User: The target is an HTH-type FeoC domain-containing transcriptional regulator from Spartinivicinus, possibly just one domain of it: MRDYIKEQQSVSLERLAKHFNTPAHVIESMLKHWERKSVITKHNPKLCNKSCSGCDVQTSTIYCYSM

The starting design is a 91-residue minibinder: SRLAVANAITAIAKKEAPKVVPKAKKAVKGPGGKKAAKKILRPAAKKVLKKVKKKLPNQKHAVEIAKDFFILQTELLGGPELADIADDVVN

The predicted pose of the binder on its target:
């Protein structure tokens, strides 16, 4: 699945679970190896509590390819 | 179901990794180092992939997932240094 993340450059945990037909918690465990090596970067969900326009909210875990 | 597929691949990796990981862990500390550990891990990795291909020939991405589970099992049993070696072996 490293190669899939490399191809997509950025992919949600939910998309990984659907694409590989594998439970999300299993995927997280497998990807920790690549996170430790800095091959991928994990971005946890963020909440923006500001009322201004232009506030970006990440609602799901995103994996980005670092290399 | 996706849980059933993941469980099948995990079972194969869990069966094969304990057979070789203690020996590979010992070998990496020896004079041959990383190279000696690769010689021990490579046949086990090939066996896991072969069993996955045979048992799950119609499952999309089964071989790719099996490589990742082999790395995971190697890390759980032998630590992160050995997992890096397993990564090199399967990739």
């Amino acid at each position: 699945m490293r190669d899939y993340i490399k191809e997509q450059q950025s992919v949600s945990l939910e998309r990984l679970a659907k694409h590989f037909n594998t439970p999300a918690h299993v995927i997280e465990s497998m990807l920790k190896h690549w996170e430790r090596k800095s091959v991928i970067t994990k971005h946890n969900p963020k909440l923006c509590n500001k009322s201004c326009s232009g506030c970006d909210v990440q609602t799901s875990t995103i994996y980005c390819y670092s290399m | 179901s996706r849980l059933a597929v993941a469980n099948a691949i995990t079972a194969i990796a869990k069966k094969e990794a304990p057979k070789v990981v203690p020996k590979a862990k010992k070998a990496v500390k020896g004079p041959g180092g990383k190279k000696a550990a690769k010689k021990i891990l490579r046949p086990a990795a090939k066996k896991v992939l072969k069993k996955v291909k045979k048992k799950l020939p119609n499952q999309k991405h089964a071989v790719e997932i099996a490589k990742d589970f082999f790395i995971l099992q190697t890390e759980l049993l032998g630590g992160p240094e050995l997992a890096d070696i397993a990564d090199d072996v399967v990739n």

How does it sit?

Advisor: All structures and binding outcomes here are predictions, with no measurements behind them. The binder's third helix lies across the target's Met1, Phe20 and the helix bearing Met30. Its fourth helix offers acidic side chains to the target's His33, Arg36 and Lys37, while its N-terminus meets the target loop from Asn21 to Pro23.

User: What happens on changing the binder's arginine 2 to asparagine and alanine 6 to serine?

Advisor: Predicted affinity is higher, and this mutant becomes the template for further substitutions. Arg2 hydrogen-bonds to the target's Ala17 backbone and lies along Asn21 to Pro23, whereas Asn2 touches only Asn21. Ser6, like alanine, grazes the target's Thr22 and Pro23. These contacts don't explain the gain, and neither substitution can be credited alone.

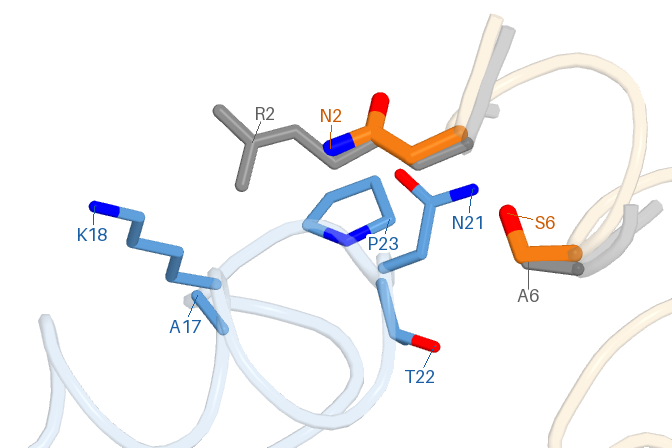
Arginine 2 to asparagine and alanine 6 to serine, with old side chains gray, new ones orange and target residues, including Ala17 and Asn21, blue. Throughout, dashed lines are the polar contacts of just the one model drawn; the discussion ignores those that don't recur across predictions.

User: And asparagine 2 to lysine with glutamate 75 to glutamine?

Advisor: Predicted affinity is about the same, so the template stays. Lys2 keeps the contact with target Asn21, and Gln75 trades a salt bridge to target Arg36 for packing against His33. Elsewhere, packing gained by binder Leu3 and Leu72 may offset some lost by Asp84.

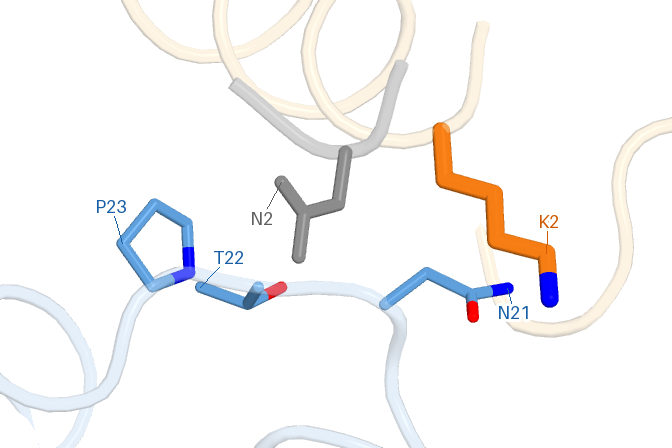
Asparagine 2 to lysine, beside target Asn21, Thr22 and Pro23.

User: What about aspartate 68 to asparagine?

Advisor: It is computed to be unfavorable. Asp68 hydrogen-bonds to the target's Met1 backbone and rests against Met30 and Trp34, but the mutant cannot be placed reliably. Since asparagine is similar in size, the charged carboxylate probably matters.

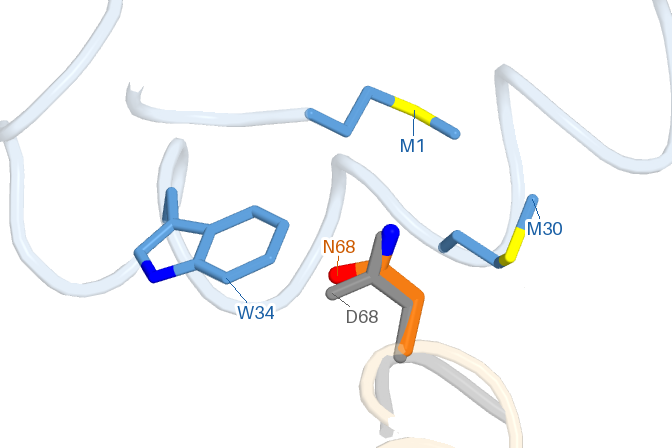
Aspartate 68 to asparagine, near target Met1, Met30 and Trp34.

User: How does glutamate 75 to aspartate fare?

Advisor: The predicted effect is neutral, and Glu75 stays. The shorter acid loses the salt bridge to target Arg36 and finds no lasting partner, suggesting that this bridge contributes little.

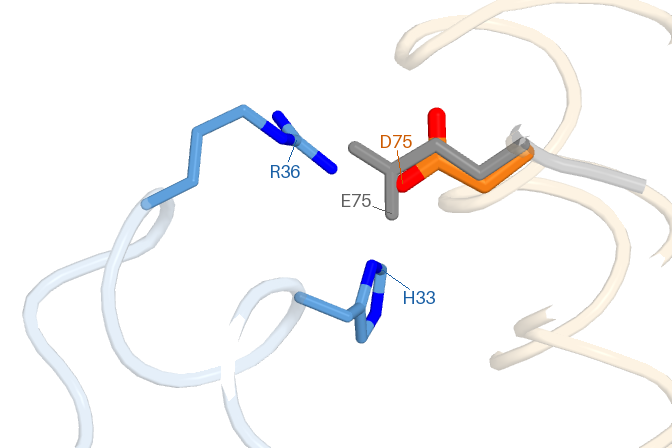
Glutamate 75 to aspartate, with target His33 and Arg36.

User: What does leucine 3 to phenylalanine do?

Advisor: The modelled interface improves, and Phe3 joins the template. Leucine only brushes target Pro23, whereas the ring lies against Asn21, Thr22 and Pro23, its broad face plausibly covering the loop better. The binder's Ser6 also settles against target Thr22, and its Leu72 against target Met30.

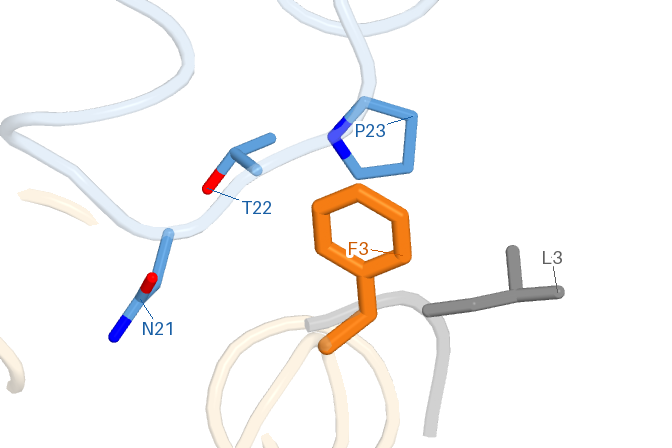
Leucine 3 to phenylalanine, at target Asn21, Thr22 and Pro23.

User: And glutamate 64 to histidine with glutamate 75 to aspartate?

Advisor: Predicted affinity is lower. Glu64 hydrogen-bonds to the target's Met1 backbone and touches Phe20, while Glu75 pairs with target Arg36. Neither replacement holds a contact, and binder Pro80 loses its backbone hydrogen bond to Arg36. Asp75 alone is neutral in the earlier template, so suspicion falls on His64, though it is not isolated here.

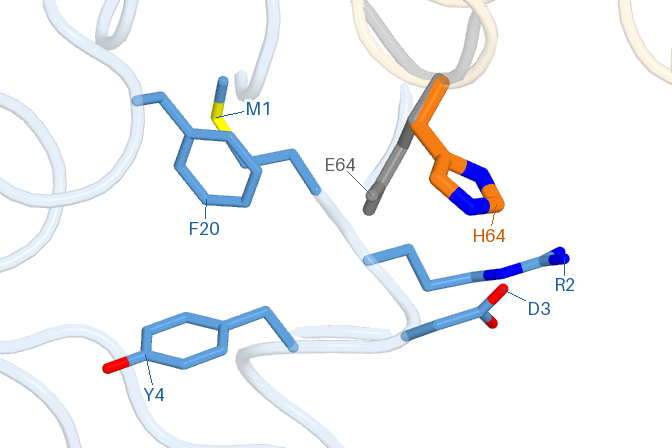
Glutamate 64 to histidine, near target Met1, Asp3 and Phe20.

User: What about phenylalanine 3 to glutamine?

Advisor: The predicted effect is negative. Gln3 merely skims target Pro23, giving up the ring's spread across the loop. The binder also loses Ser6's packing against target Thr22, Leu72's against Met30 and Pro80's hydrogen bond to Arg36. A flexible polar chain seems a poor stand-in for an aromatic face.

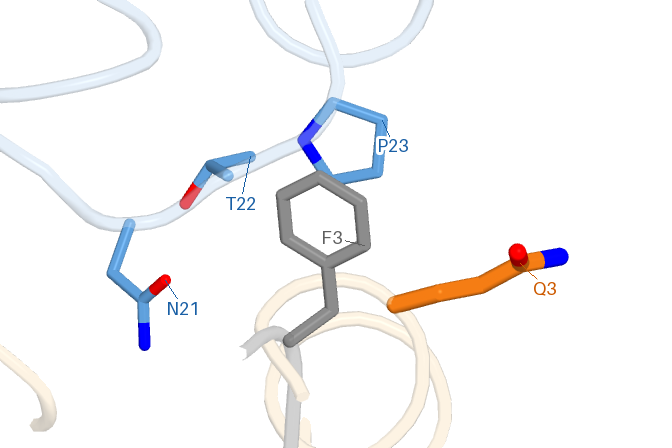
Phenylalanine 3 to glutamine, beside target Asn21, Thr22 and Pro23.

User: How does glutamate 75 to phenylalanine turn out?

Advisor: The modelled interface deteriorates. The salt bridge to target Arg36 gives way to a glancing contact, and binder Pro80's hydrogen bond to that arginine disappears. Aspartate loses the bridge at no clear cost, so the likelier problem is a bulky nonpolar ring in polar surroundings.

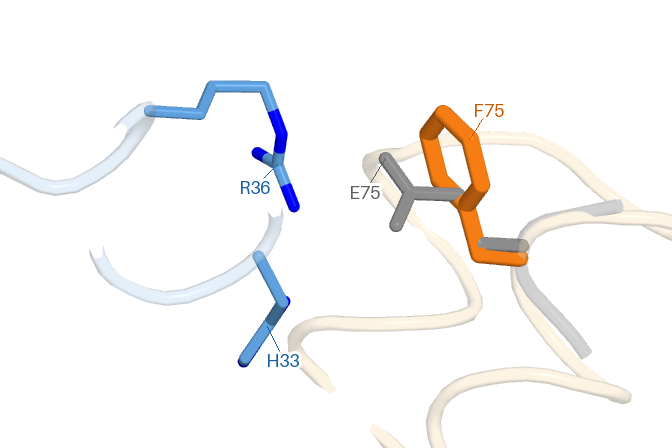
Glutamate 75 to phenylalanine, with target His33 and Arg36.

User: And phenylalanine 69 to methionine?

Advisor: Predicted affinity is much higher, and Met69 enters the template. Phe69 touches target Val26 and Met30, while methionine touches only Met30, and binder Asn2 gains a backbone hydrogen bond to target Asn21. A slimmer, flexible side chain may let the helix seat better, though the contacts hardly explain so large a gain.

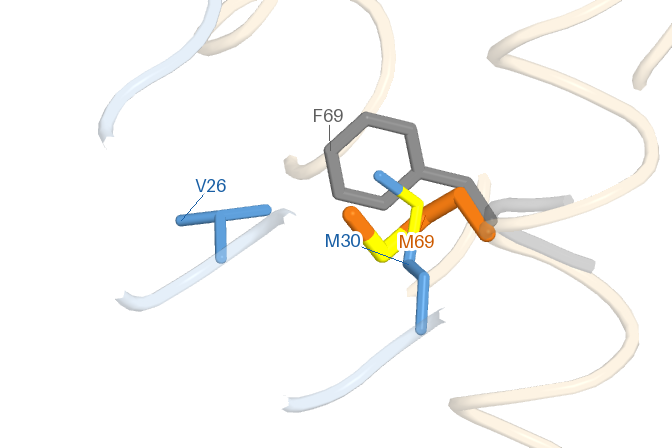
Phenylalanine 69 to methionine, near target Val26 and Met30.

User: What does aspartate 68 to valine do?

Advisor: It is computed to be strongly unfavorable. Valine rests against target Met30 and Trp34 but cannot replace aspartate's hydrogen bond to the Met1 backbone. Binder Ile65 gains contact with target Met30, while Asn2 and Phe3 lose contacts with the target loop. Extra nonpolar packing apparently cannot make up for the carboxylate.

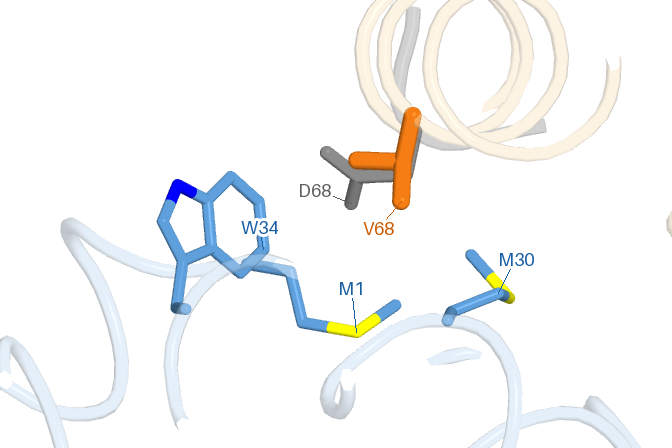
Aspartate 68 to valine, among target Met1, Met30 and Trp34.

User: What about serine 6 to threonine?

Advisor: Predicted affinity is essentially unchanged, so Ser6 stays. Threonine keeps the packing against target Thr22 and adds hydrogen bonds to it and to the Asn21 backbone. Binder Met69, however, leaves target Met30, which may cancel any benefit.

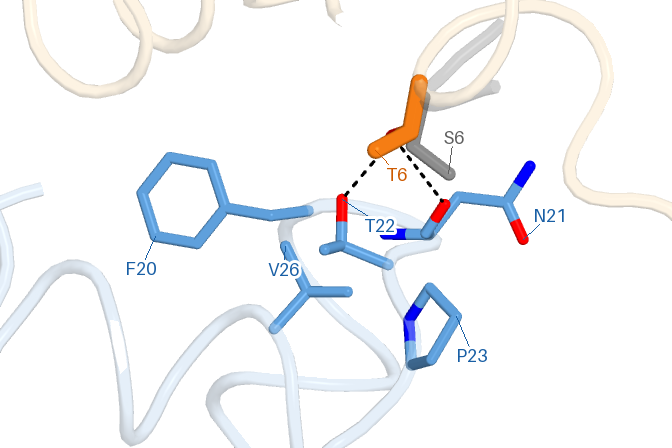
Serine 6 to threonine, with target residues including Asn21 and Thr22.

User: And aspartate 87 to leucine?

Advisor: The modelled interface deteriorates sharply. Asp87 hydrogen-bonds to target His33 and forms a salt bridge with Lys37. Leucine touches both, plus Trp34, but can make neither polar interaction. This patch appears to value charge pairing and hydrogen bonding above hydrophobic cover.

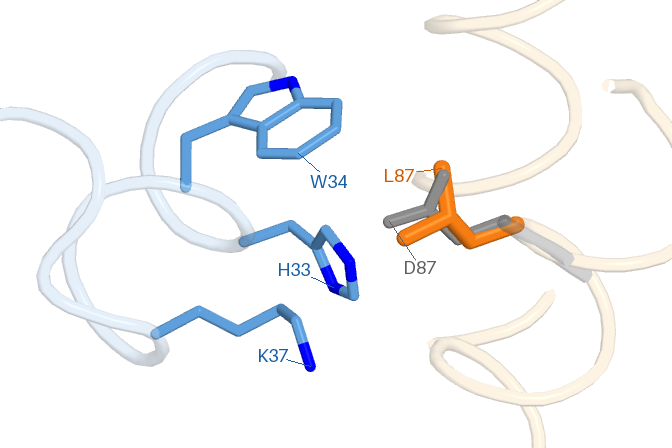
Aspartate 87 to leucine, beside target His33, Trp34 and Lys37.

User: How does leucine 72 to glycine fare?

Advisor: Predicted affinity is far lower. Leu72 sits against target Ser29 and Met30, and the mutant has no dependable binding position. Glycine removes the packing side chain and tends to loosen helices, and either could be responsible.

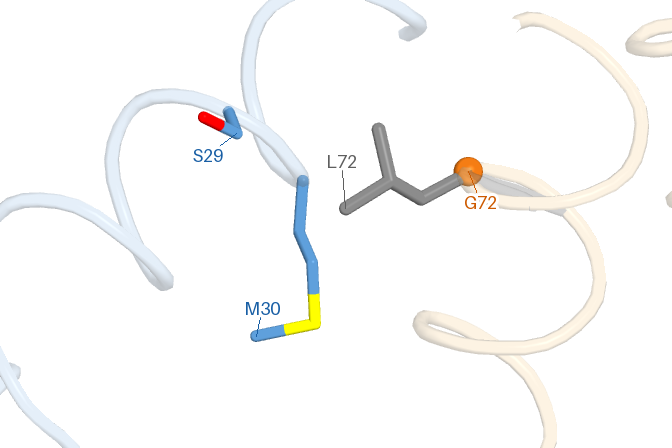
Leucine 72 to glycine, overlaid on the template's pose, with target Ser29 and Met30.

User: What happens with alanine 83 to glutamine?

Advisor: The predicted effect is strongly negative. Alanine scarcely reaches target His33 and Arg36, while glutamine hydrogen-bonds to both. Yet the binder loses Asn2's hydrogen bond to target Asn21, Met69's packing against Met30 and Asp84's salt bridge to Lys37. The longer side chain may gain its bonds by nudging the binder out of place.

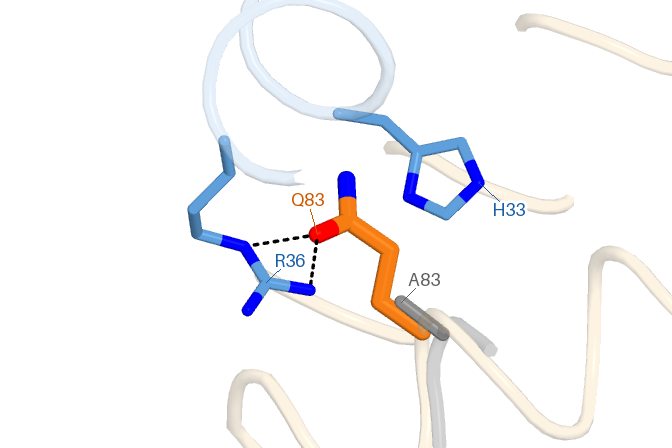
Alanine 83 to glutamine, near target His33 and Arg36.

User: And serine 6 to arginine with aspartate 68 to asparagine?

Advisor: The pair is computed to be highly unfavorable. In the template, Ser6 touches target Thr22 and Asp68 engages target Met1 and Met30, but the mutant's placement is too uncertain to read contacts. Asn68 alone is unfavorable in an earlier template and probably contributes, while Arg6's share is unknown.

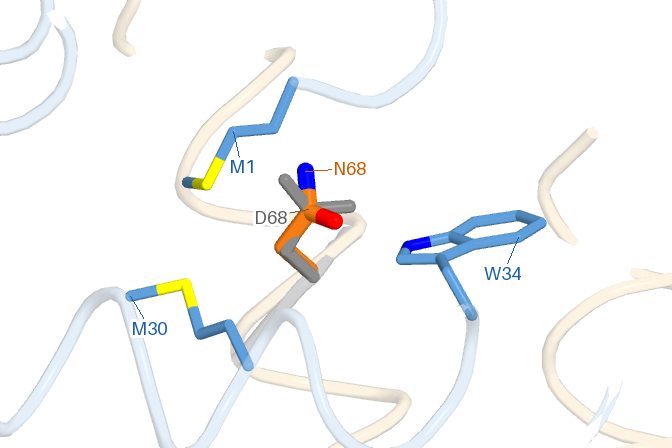
Aspartate 68 to asparagine, with target Met1, Met30 and Trp34.

User: What about asparagine 2 to leucine?

Advisor: The predicted effect is negligible, and the template keeps Asn2. Its backbone hydrogen bond to target Asn21 gives way to a faint touch, and binder Met69 slips off target Met30. Neither contact seems essential.

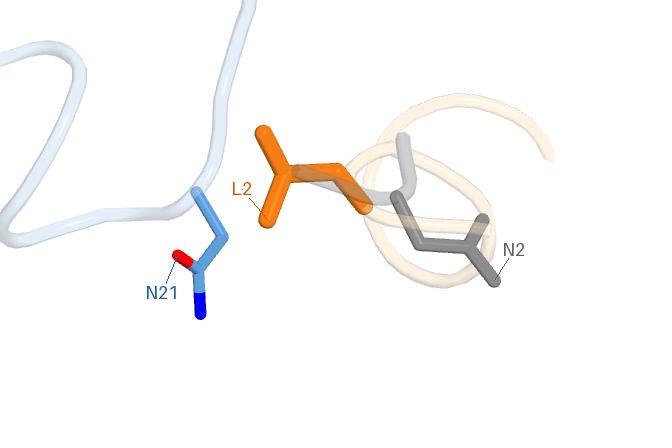
Asparagine 2 to leucine, beside target Asn21.

User: And glutamate 75 to glutamine by itself?

Advisor: Predicted affinity holds about level, leaving the template as it is. Glutamine gives up the salt bridge and only grazes target Lys32, His33 and Arg36, while binder Met69 again loses target Met30. As with aspartate, the bridge looks dispensable.

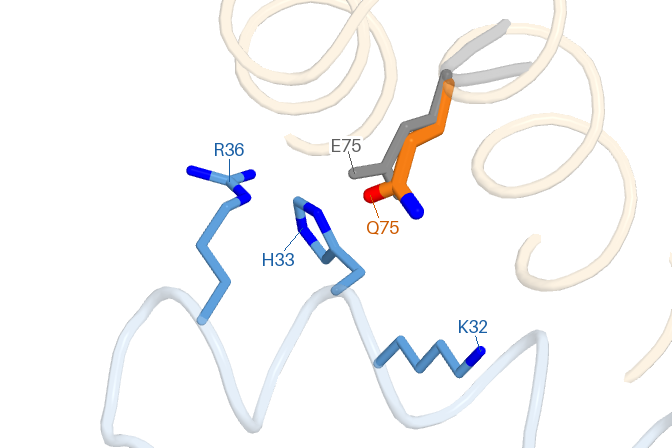
Glutamate 75 to glutamine, near target Lys32, His33 and Arg36.

User: Which design comes out best overall?

Advisor: The one carrying arginine 2 to asparagine, leucine 3 to phenylalanine, alanine 6 to serine and phenylalanine 69 to methionine. Its predicted affinity is much higher than the starting design's, and its interface is modelled with confidence.

Its sequence is: SNFAVSNAITAIAKKEAPKVVPKAKKAVKGPGGKKAAKKILRPAAKKVLKKVKKKLPNQKHAVEIAKDMFILQTELLGGPELADIADDVVN

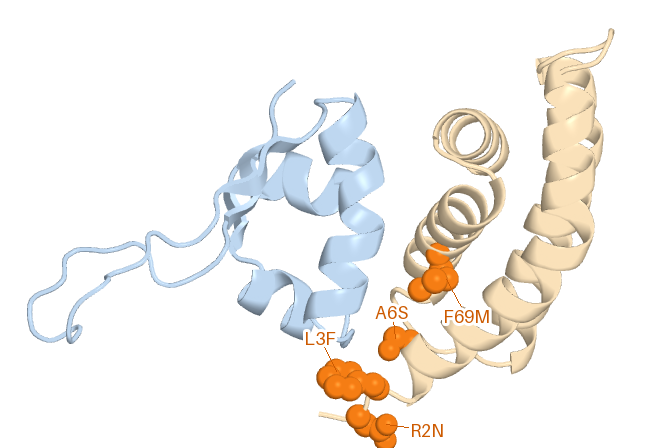
The final complex, with the target pale blue, the binder pale orange and the substituted side chains as orange spheres.

User: So what does this target want from a binder?

Advisor: The predictions favor an aromatic ring at binder position 3 over the target's Asn21 to Pro23 loop, with methionine rather than phenylalanine at 69 and leucine at 72 near target Met30. They favor aspartate at 68, and probably glutamate at 64, facing the target's Met1 backbone, and aspartate at 87 facing its His33 and Lys37. Binder position 83 seems best kept small.

There is more latitude at binder position 2, at 6 for serine or threonine, and at 75 for an acid or glutamine. The predictions disfavor losing the carboxylate at 68 or 87, glycine at 72, phenylalanine at 75 and glutamine at 3 or 83. New local contacts are no guarantee of a better design, particularly when others are lost across the interface.